# Tuning a nanobody against a Terrimonas ferruginea iron chaperone

The starting design is a nanobody that lays its three CDRs and part of its framework against a largely helical face of an iron chaperone from Terrimonas ferruginea. All structures and binding effects here are computed, not measured, and may be mistaken.

Target: MAFTSIDAYIASCAAEHKEGLEQMRQIIRKAAPGAEEVISYAMPTFRLNDRNLIHFAANKNHIGLYPGPGVIEEFAAETTAYNGSKGSIHFPYDKALPKTLITRMVKAGIRRNEERAAKRAKK

Starting nanobody: QVQLQESGGGLVQAGGSLRLSCAASGSTSSFYSSGWYRQAPGKEREFVAAIYDDGDTYYADSVKGRFTISRDNAKNTVYLQMNSLKPEDTAVYYCAVLLLRSFRKSYWGQGTQVTVSS

Predicted complex (target, then binder):
């Protein structure tokens, strides 16, 4: 299903999952204030410097966070408790979101985003 | 619109110190983040240090313990104190900022050269 906004995406989710999804959105919003919110790859997405910064998604049993491969590597030791796949970190719906950890990952994503933006500005 | 001007670069012997400044003008909003990036000849631009509006600081591993980023909000100026400089710190250093009210793109300075001789 292709959604046109994060609001529409969250509205389509199971009622018991909406609070956690909105909390994830707000943590990212606070960590990247004013970042553009879009749907990309069929997922809630925040953008900076004309690139995707971070995604999240509603999965059956968890919220998936997709901060980019460099951020995954940087935080590997700190995220071992949060099962995941190659590109994602999984946050169960029934546990409080770790606001400080997620904020640190968003900030790391911003720094990596800025490194890539500098390459393009050079041209 | 924000204009950024770096200063404080130059030639210094290994083991020496320099203090870079990045002065912002034209800004009407607070900075969300301010940071320093560097680019050595033949290399890609890399992250050096950042300071955020909540006071958090982050450093590249290669500069931890030697460099300190700080901010003077009254002067709209960000500083990079660089101690124990090494030849591998030789690069053009660029200041970058993100504004709280305009988070769509970063603003960049023109860069200041730092050369560390052995």
């Amino acid at each position: 299903m292709a959604f046109t906004s994060i609001d529409a995406y969250i509205a389509s989710c199971a009622a018991e999952h909406k609070e956690g999804l909105e909390q994830m959105r707000q943590i990212i919003r606070k960590a990247a204030p004013g970042a553009e919110e879009v749907i990309s790859y069929a997922m809630p997405t925040f953008r900076l410097n004309d690139r995707n910064l971070i995604h999240f998604a509603a999965n059956k049993n968890h919220i998936g966070l997709y901060p980019g491969p460099g951020v995954i590597e940087e935080f590997a030791a700190e995220t071992t408790a949060y099962n995941g796949s190659k590109g994602s970190i999984h946050f169960p719906y029934d546990k409080a979101l770790p606001k400080t950890l997620i904020t640190r990952m968003v900030k790391a994503g911003i720094r990596r985003n800025e490194e890539r933006a500098a390459k393009r500005a050079k041209k | 619109q924000v204009q950024l001007q770096e200063s404080g670069g130059g030639l210094v012997q290994a083991g020496g110190s320099l203090r870079l400044s990045c002065a912002a003008s034209g800004s009407t909003s607070s900075f969300y983040s301010s940071g320093w990036y560097r680019q050595a000849p033949g290399k890609e631009r890399e992250f050096v240090a950042a300071i955020y509006d909540d006071g958090d600081t982050y450093y590249a591993d290669s500069v931890k313990g030697r460099f300190t980023i700080s901010r003077d909000n009254a002067k709209n100026t960000v500083y990079l104190q660089m101690n124990s400089l090494k030849p591998e710190d030789t690069a053009v250093y660029y200041c970058a900022v993100l504004l709280l009210r305009s988070f769509r793109k970063s603003y960049w300075g023109q860069g200041t050269q730092v050369t560390v001789s052995s």

Numbering is sequential along each chain, not by an antibody scheme. In CDR2, Y52, D54, D56 and Y58 gather around target K107, and the tyrosines also reach target R111. Y32 in CDR1 and F103 in CDR3 cover a nonpolar patch around target P33 and I110. S106 in CDR3 links target N49 and E114, while framework Y37, F47 and E44 follow the target helix from R111 to K119. This design is the first template, meaning the running best on which each step is built.

## Step 1: Y58V + S106Y

With Y58V + S106Y, the nanobody is predicted to bind much more weakly, so the template stays. Valine probably cannot match binder Y58's reach toward target K107 and R111, and tyrosine may crowd the spot where binder S106 hydrogen-bonds to target N49 and E114. The variant has no reliable pose, and either mutation could be responsible.

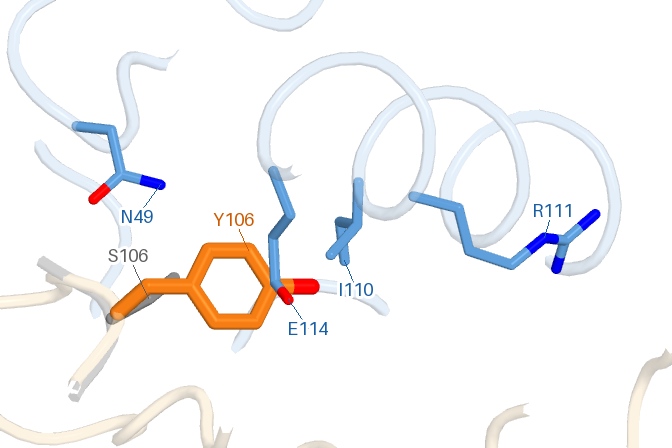
S106Y overlaid on the template's pose near target N49, I110, R111 and E114, with the old side chain gray, the new one orange and target residues blue. The close-ups each come from a single predicted structure, whose polar contacts are dashed; the text follows the consensus of the predictions, so the two can differ.

## Step 2: Y32R + D54N

Y32R + D54N is predicted to bind more weakly and is dropped. Binder Y32 hydrogen-bonds to the backbone of target A31 and rests against P33 and I110, a setting that seems ill-suited to arginine. Asparagine removes the charge that pairs binder D54 with target K107. Both costs are inferred, since the variant's placement is uncertain.

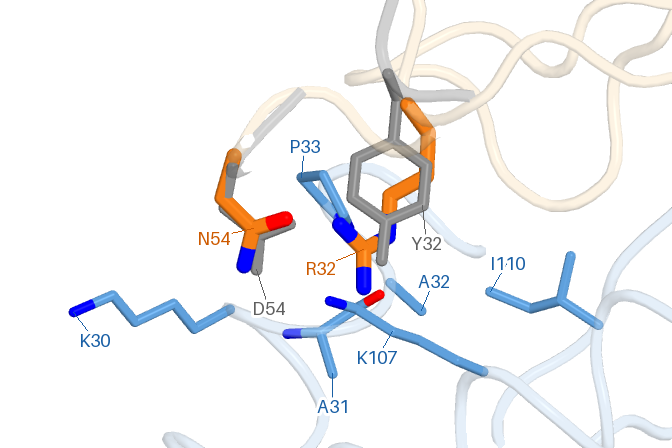
Y32R + D54N overlaid on the template's pose near target A31, P33, K107 and I110.

## Step 3: L98Y + L100T

The L98Y + L100T variant is predicted to bind much more weakly, and both leucines stay. Binder L98 touches target L48 and E114, while binder L100 meets target P33. The new contacts are unresolved, but tyrosine may be too bulky for the first site, or threonine too short and polar for the second.

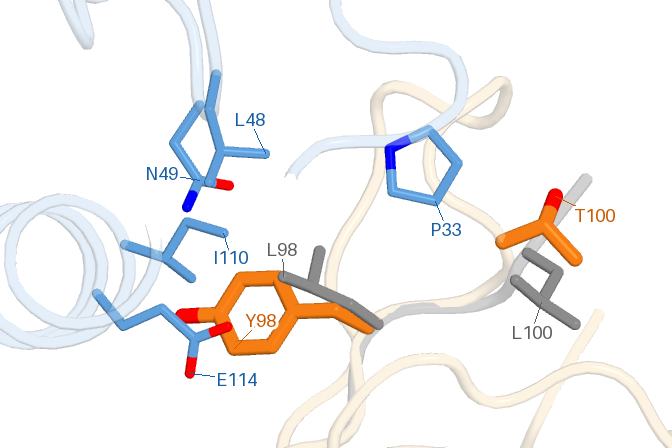
L98Y + L100T overlaid on the template's pose near target P33, L48 and E114.

## Step 4: S106A

S106A alone is predicted to bind much more weakly and is not kept. Alanine lacks the hydroxyl that binder S106 offers to target N49 and E114. No dependable pose emerges after this small deletion, suggesting that those hydrogen bonds help anchor this template.

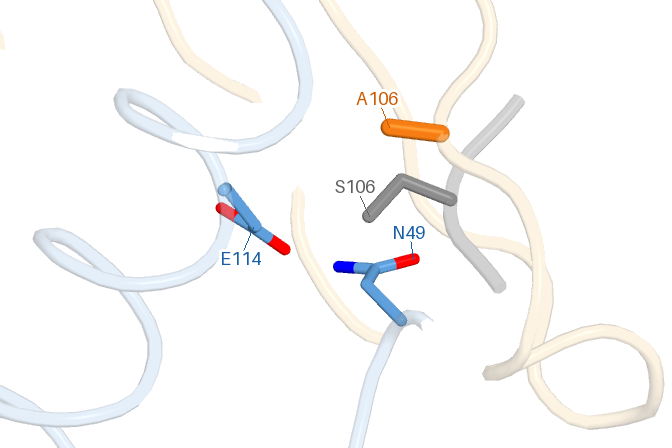
S106A beside target N49 and E114.

## Step 5: S33G + Y52L

Carrying S33G + Y52L, the design is predicted to bind much more weakly, so the template holds. Binder S33 only grazes target E114, though glycine could loosen CDR1. Binder Y52 lies against target K107 and hydrogen-bonds to its backbone and to R111. Leucine cannot form those bonds, but without a trustworthy pose the cause stays open.

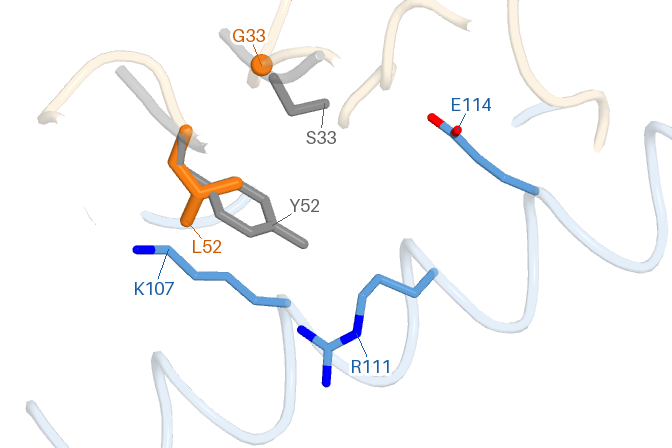
S33G + Y52L overlaid on the template's pose near target K107, R111 and E114.

## Step 6: Y52W + D56Y

Y52W + D56Y is predicted to bind much more weakly and is set aside. Tryptophan keeps binder position 52 aromatic but adds bulk and lacks the hydroxyl, while D56Y gives up a salt bridge to target K107. The variant cannot be placed reliably, so crowding and lost charge pairing are only plausible explanations.

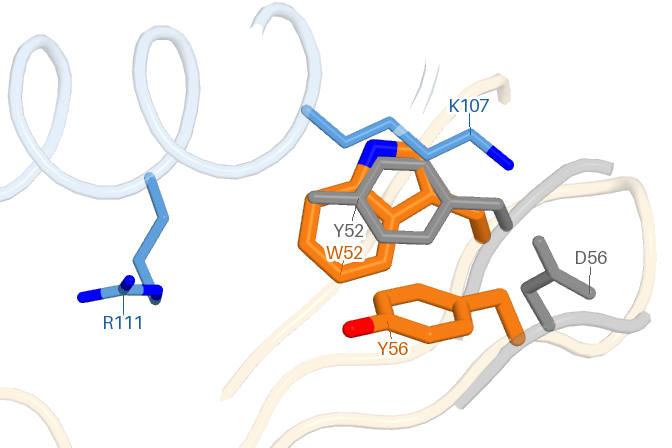
Y52W + D56Y beside target K107 and R111.

## Step 7: Y58D + S106G

With Y58D + S106G, the nanobody is predicted to bind much more weakly, and neither mutation is kept. Aspartate might seem a match for target K107 and R111, but it removes the ring that lies against them. Glycine deletes the binder S106 hydroxyl, which step 4 suggests could be damaging enough alone. No clear pose separates these possibilities.

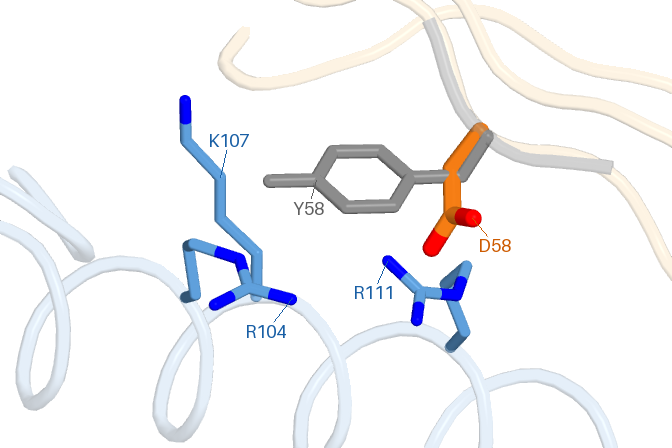
Y58D overlaid on the template's pose near target R104, K107 and R111.

## Step 8: F103L + K105R

F103L + K105R is predicted to bind more tightly and becomes the template. Binder F103 spreads over target A32 through A35, L48 and I110. Leucine covers less, keeping A32, P33 and A35, but its backbone now hydrogen-bonds to that of target P33. Binder K105 hardly reaches target L48 and N49, whereas arginine forms a salt bridge with target D50.

Elsewhere, binder Y32 loses contact with target I110, and binder Y52 loses its hydrogen bond to target R111. The new polar contacts may outweigh these losses, though neither mutation can be credited separately.

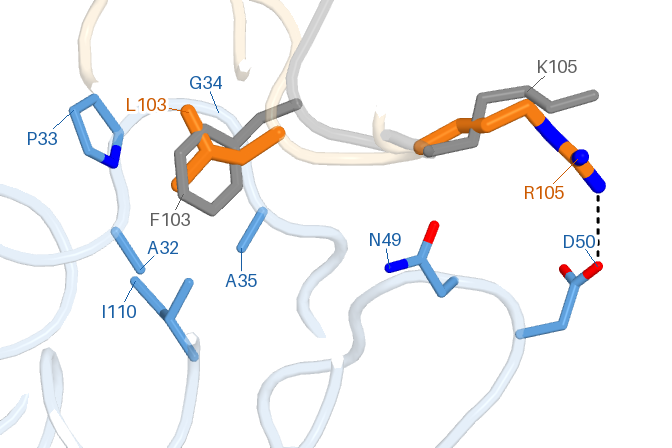
F103L + K105R beside target A32, P33, A35, N49 and D50.

## Step 9: S106A

On the new template, S106A is again predicted to bind much more weakly and is dropped. Binder S106 still hydrogen-bonds to target N49 and E114, and the alanine variant finds no settled pose. The revised CDR3 apparently does not make up for the missing hydroxyl.

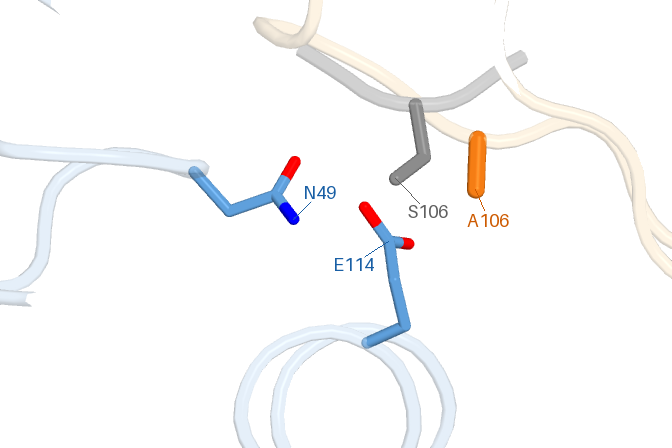
S106A with target N49 and E114.

## Step 10: Y52Q + S106N

The Y52Q + S106N variant is predicted to bind much more weakly, leaving the template unchanged. Glutamine replaces the binder ring resting on target K107, and asparagine puts a larger polar group beside target N49 and E114. Both can hydrogen-bond, so shape and reach may matter, although their actual contacts are unresolved.

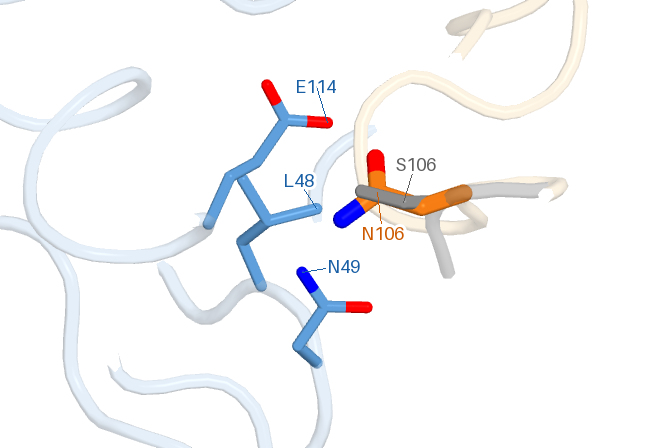
S106N overlaid on the template's pose near target L48, N49 and E114.

## Step 11: L103F + S106Y

L103F + S106Y is predicted to bind much more weakly and is discarded. Restoring phenylalanine may cost binder position 103 its backbone hydrogen bond to target P33. Still, the starting design accommodates that ring, so tyrosine in serine's place beside target N49 and E114 is the likelier problem. There is no reliable pose to confirm this.

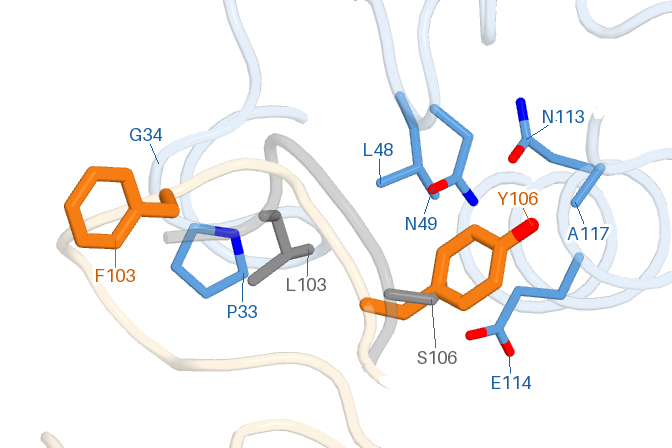
L103F + S106Y overlaid on the template's pose near target P33, L48, N49 and E114.

## Step 12: Y58F + S106A

With Y58F + S106A, the nanobody is predicted to bind much more tightly, and both mutations enter the template. The pose shifts. Where binder Y58 lies against target K107 and R111, phenylalanine meets target F75, R104 and K107. Binder A106 gives up serine's bonds to target N49 but still touches target E114, now hydrogen-bonding to it through the backbone.

Binder D56 gains a salt bridge to target R104, and binder Y32 regains target I110. Framework Y37 moves its hydrogen bond from target E114 to E115, while framework F47 loses its backbone bond to E115.

This variant differs from that of step 9 only by Y58F, so phenylalanine makes the difference when A106 is present. Perhaps the less polar ring settles beside target F75 in a pose that no longer needs serine. Whether alanine itself helps is unknown, because Y58F is not tested alone.

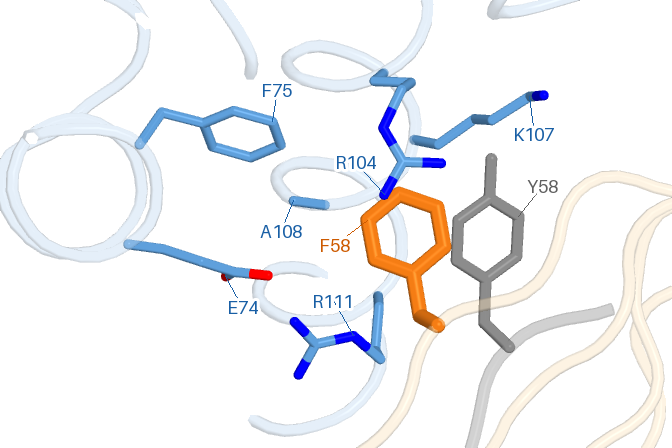
Y58F among target F75, R104, K107 and R111.

## Step 13: Y32F

Y32F is predicted to bind much more weakly, so tyrosine stays. The ring still touches target P33 and I110, but the hydrogen bond to the backbone of target A31 disappears. Binder L103 also loses target I110, and binder R104 loses its backbone bond to target N49, although binder Y52 gains a bond to the backbone of target K107. The Y32 hydroxyl probably pins this edge of the interface.

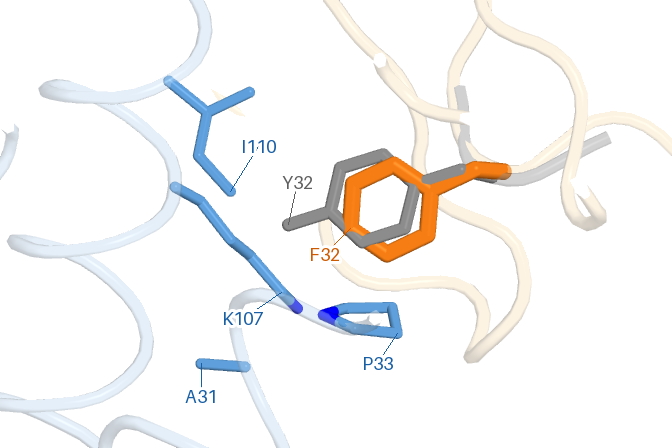
Y32F with target A31, P33, K107 and I110.

## Step 14: Y32N + L100F

The Y32N + L100F design is predicted to bind much more weakly and is not kept. Asparagine is probably too short to reproduce binder Y32's bond to target A31 or its coverage of P33 and I110. Binder L100 only brushes target P33, and with no dependable pose, the effect of phenylalanine there is unclear.

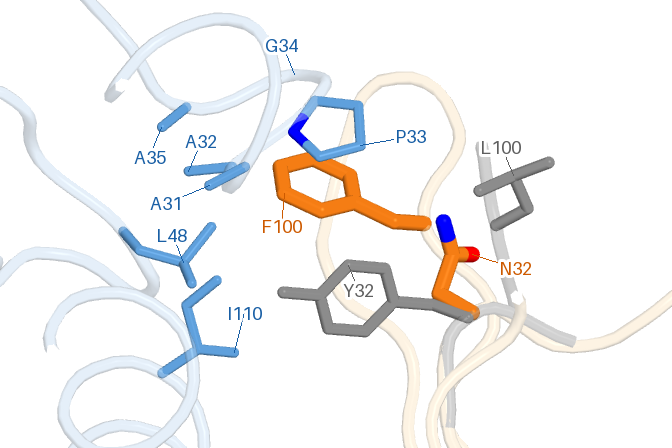
Y32N + L100F overlaid on the template's pose near target A31, P33, L48 and I110.

## Step 15: A96K

A96K is predicted to bind more tightly and is carried forward. Binder A96 makes no lasting contact with the target, whereas lysine reaches target E114, lies against it and forms a salt bridge. Backbone hydrogen bonds from binder R104 to target N49 and from binder A106 to target E114 are lost, but the new charge pair appears to more than compensate.

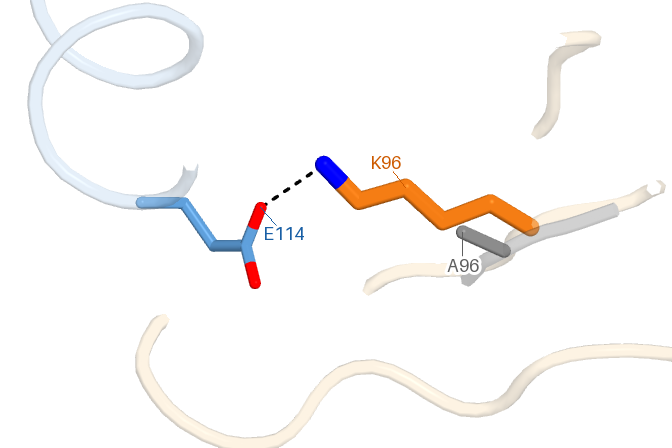
A96K beside target E114.

## The final design and what the target wants

The best design carries Y58F + A96K + F103L + K105R + S106A. It is predicted to bind much more tightly than the start, with a confidently modelled interface.

Final nanobody: QVQLQESGGGLVQAGGSLRLSCAASGSTSSFYSSGWYRQAPGKEREFVAAIYDDGDTFYADSVKGRFTISRDNAKNTVYLQMNSLKPEDTAVYYCKVLLLRSLRRAYWGQGTQVTVSS

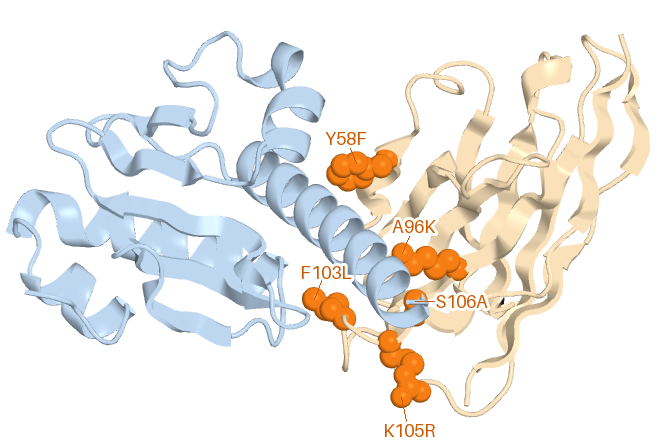
The final complex, with the target pale blue, the binder pale orange and side chains that differ from the start as orange spheres.

The predictions favor matching the charges along the target helix: binder D54 and D56 against the basic patch of target R104 and K107, binder K96 against target E114, and binder E44 against target K119. They also favor aromatic rings along that face, with binder Y52 on target K107 and binder F58 beside target F75, supported by framework F47 and Y37. The patch around target P33 and I110 is best served by binder L103 and Y32, whose hydroxyl reaches the backbone of target A31.

They argue against removing that hydroxyl and, less directly because the mutations come in pairs, against replacing binder Y52, the CDR2 aspartates or L98 and L100, losing the ring at 58, or enlarging 106. The preference at binder position 106 depends on context: serine suits the original pose, while alanine is favored only alongside F58 in the shifted one.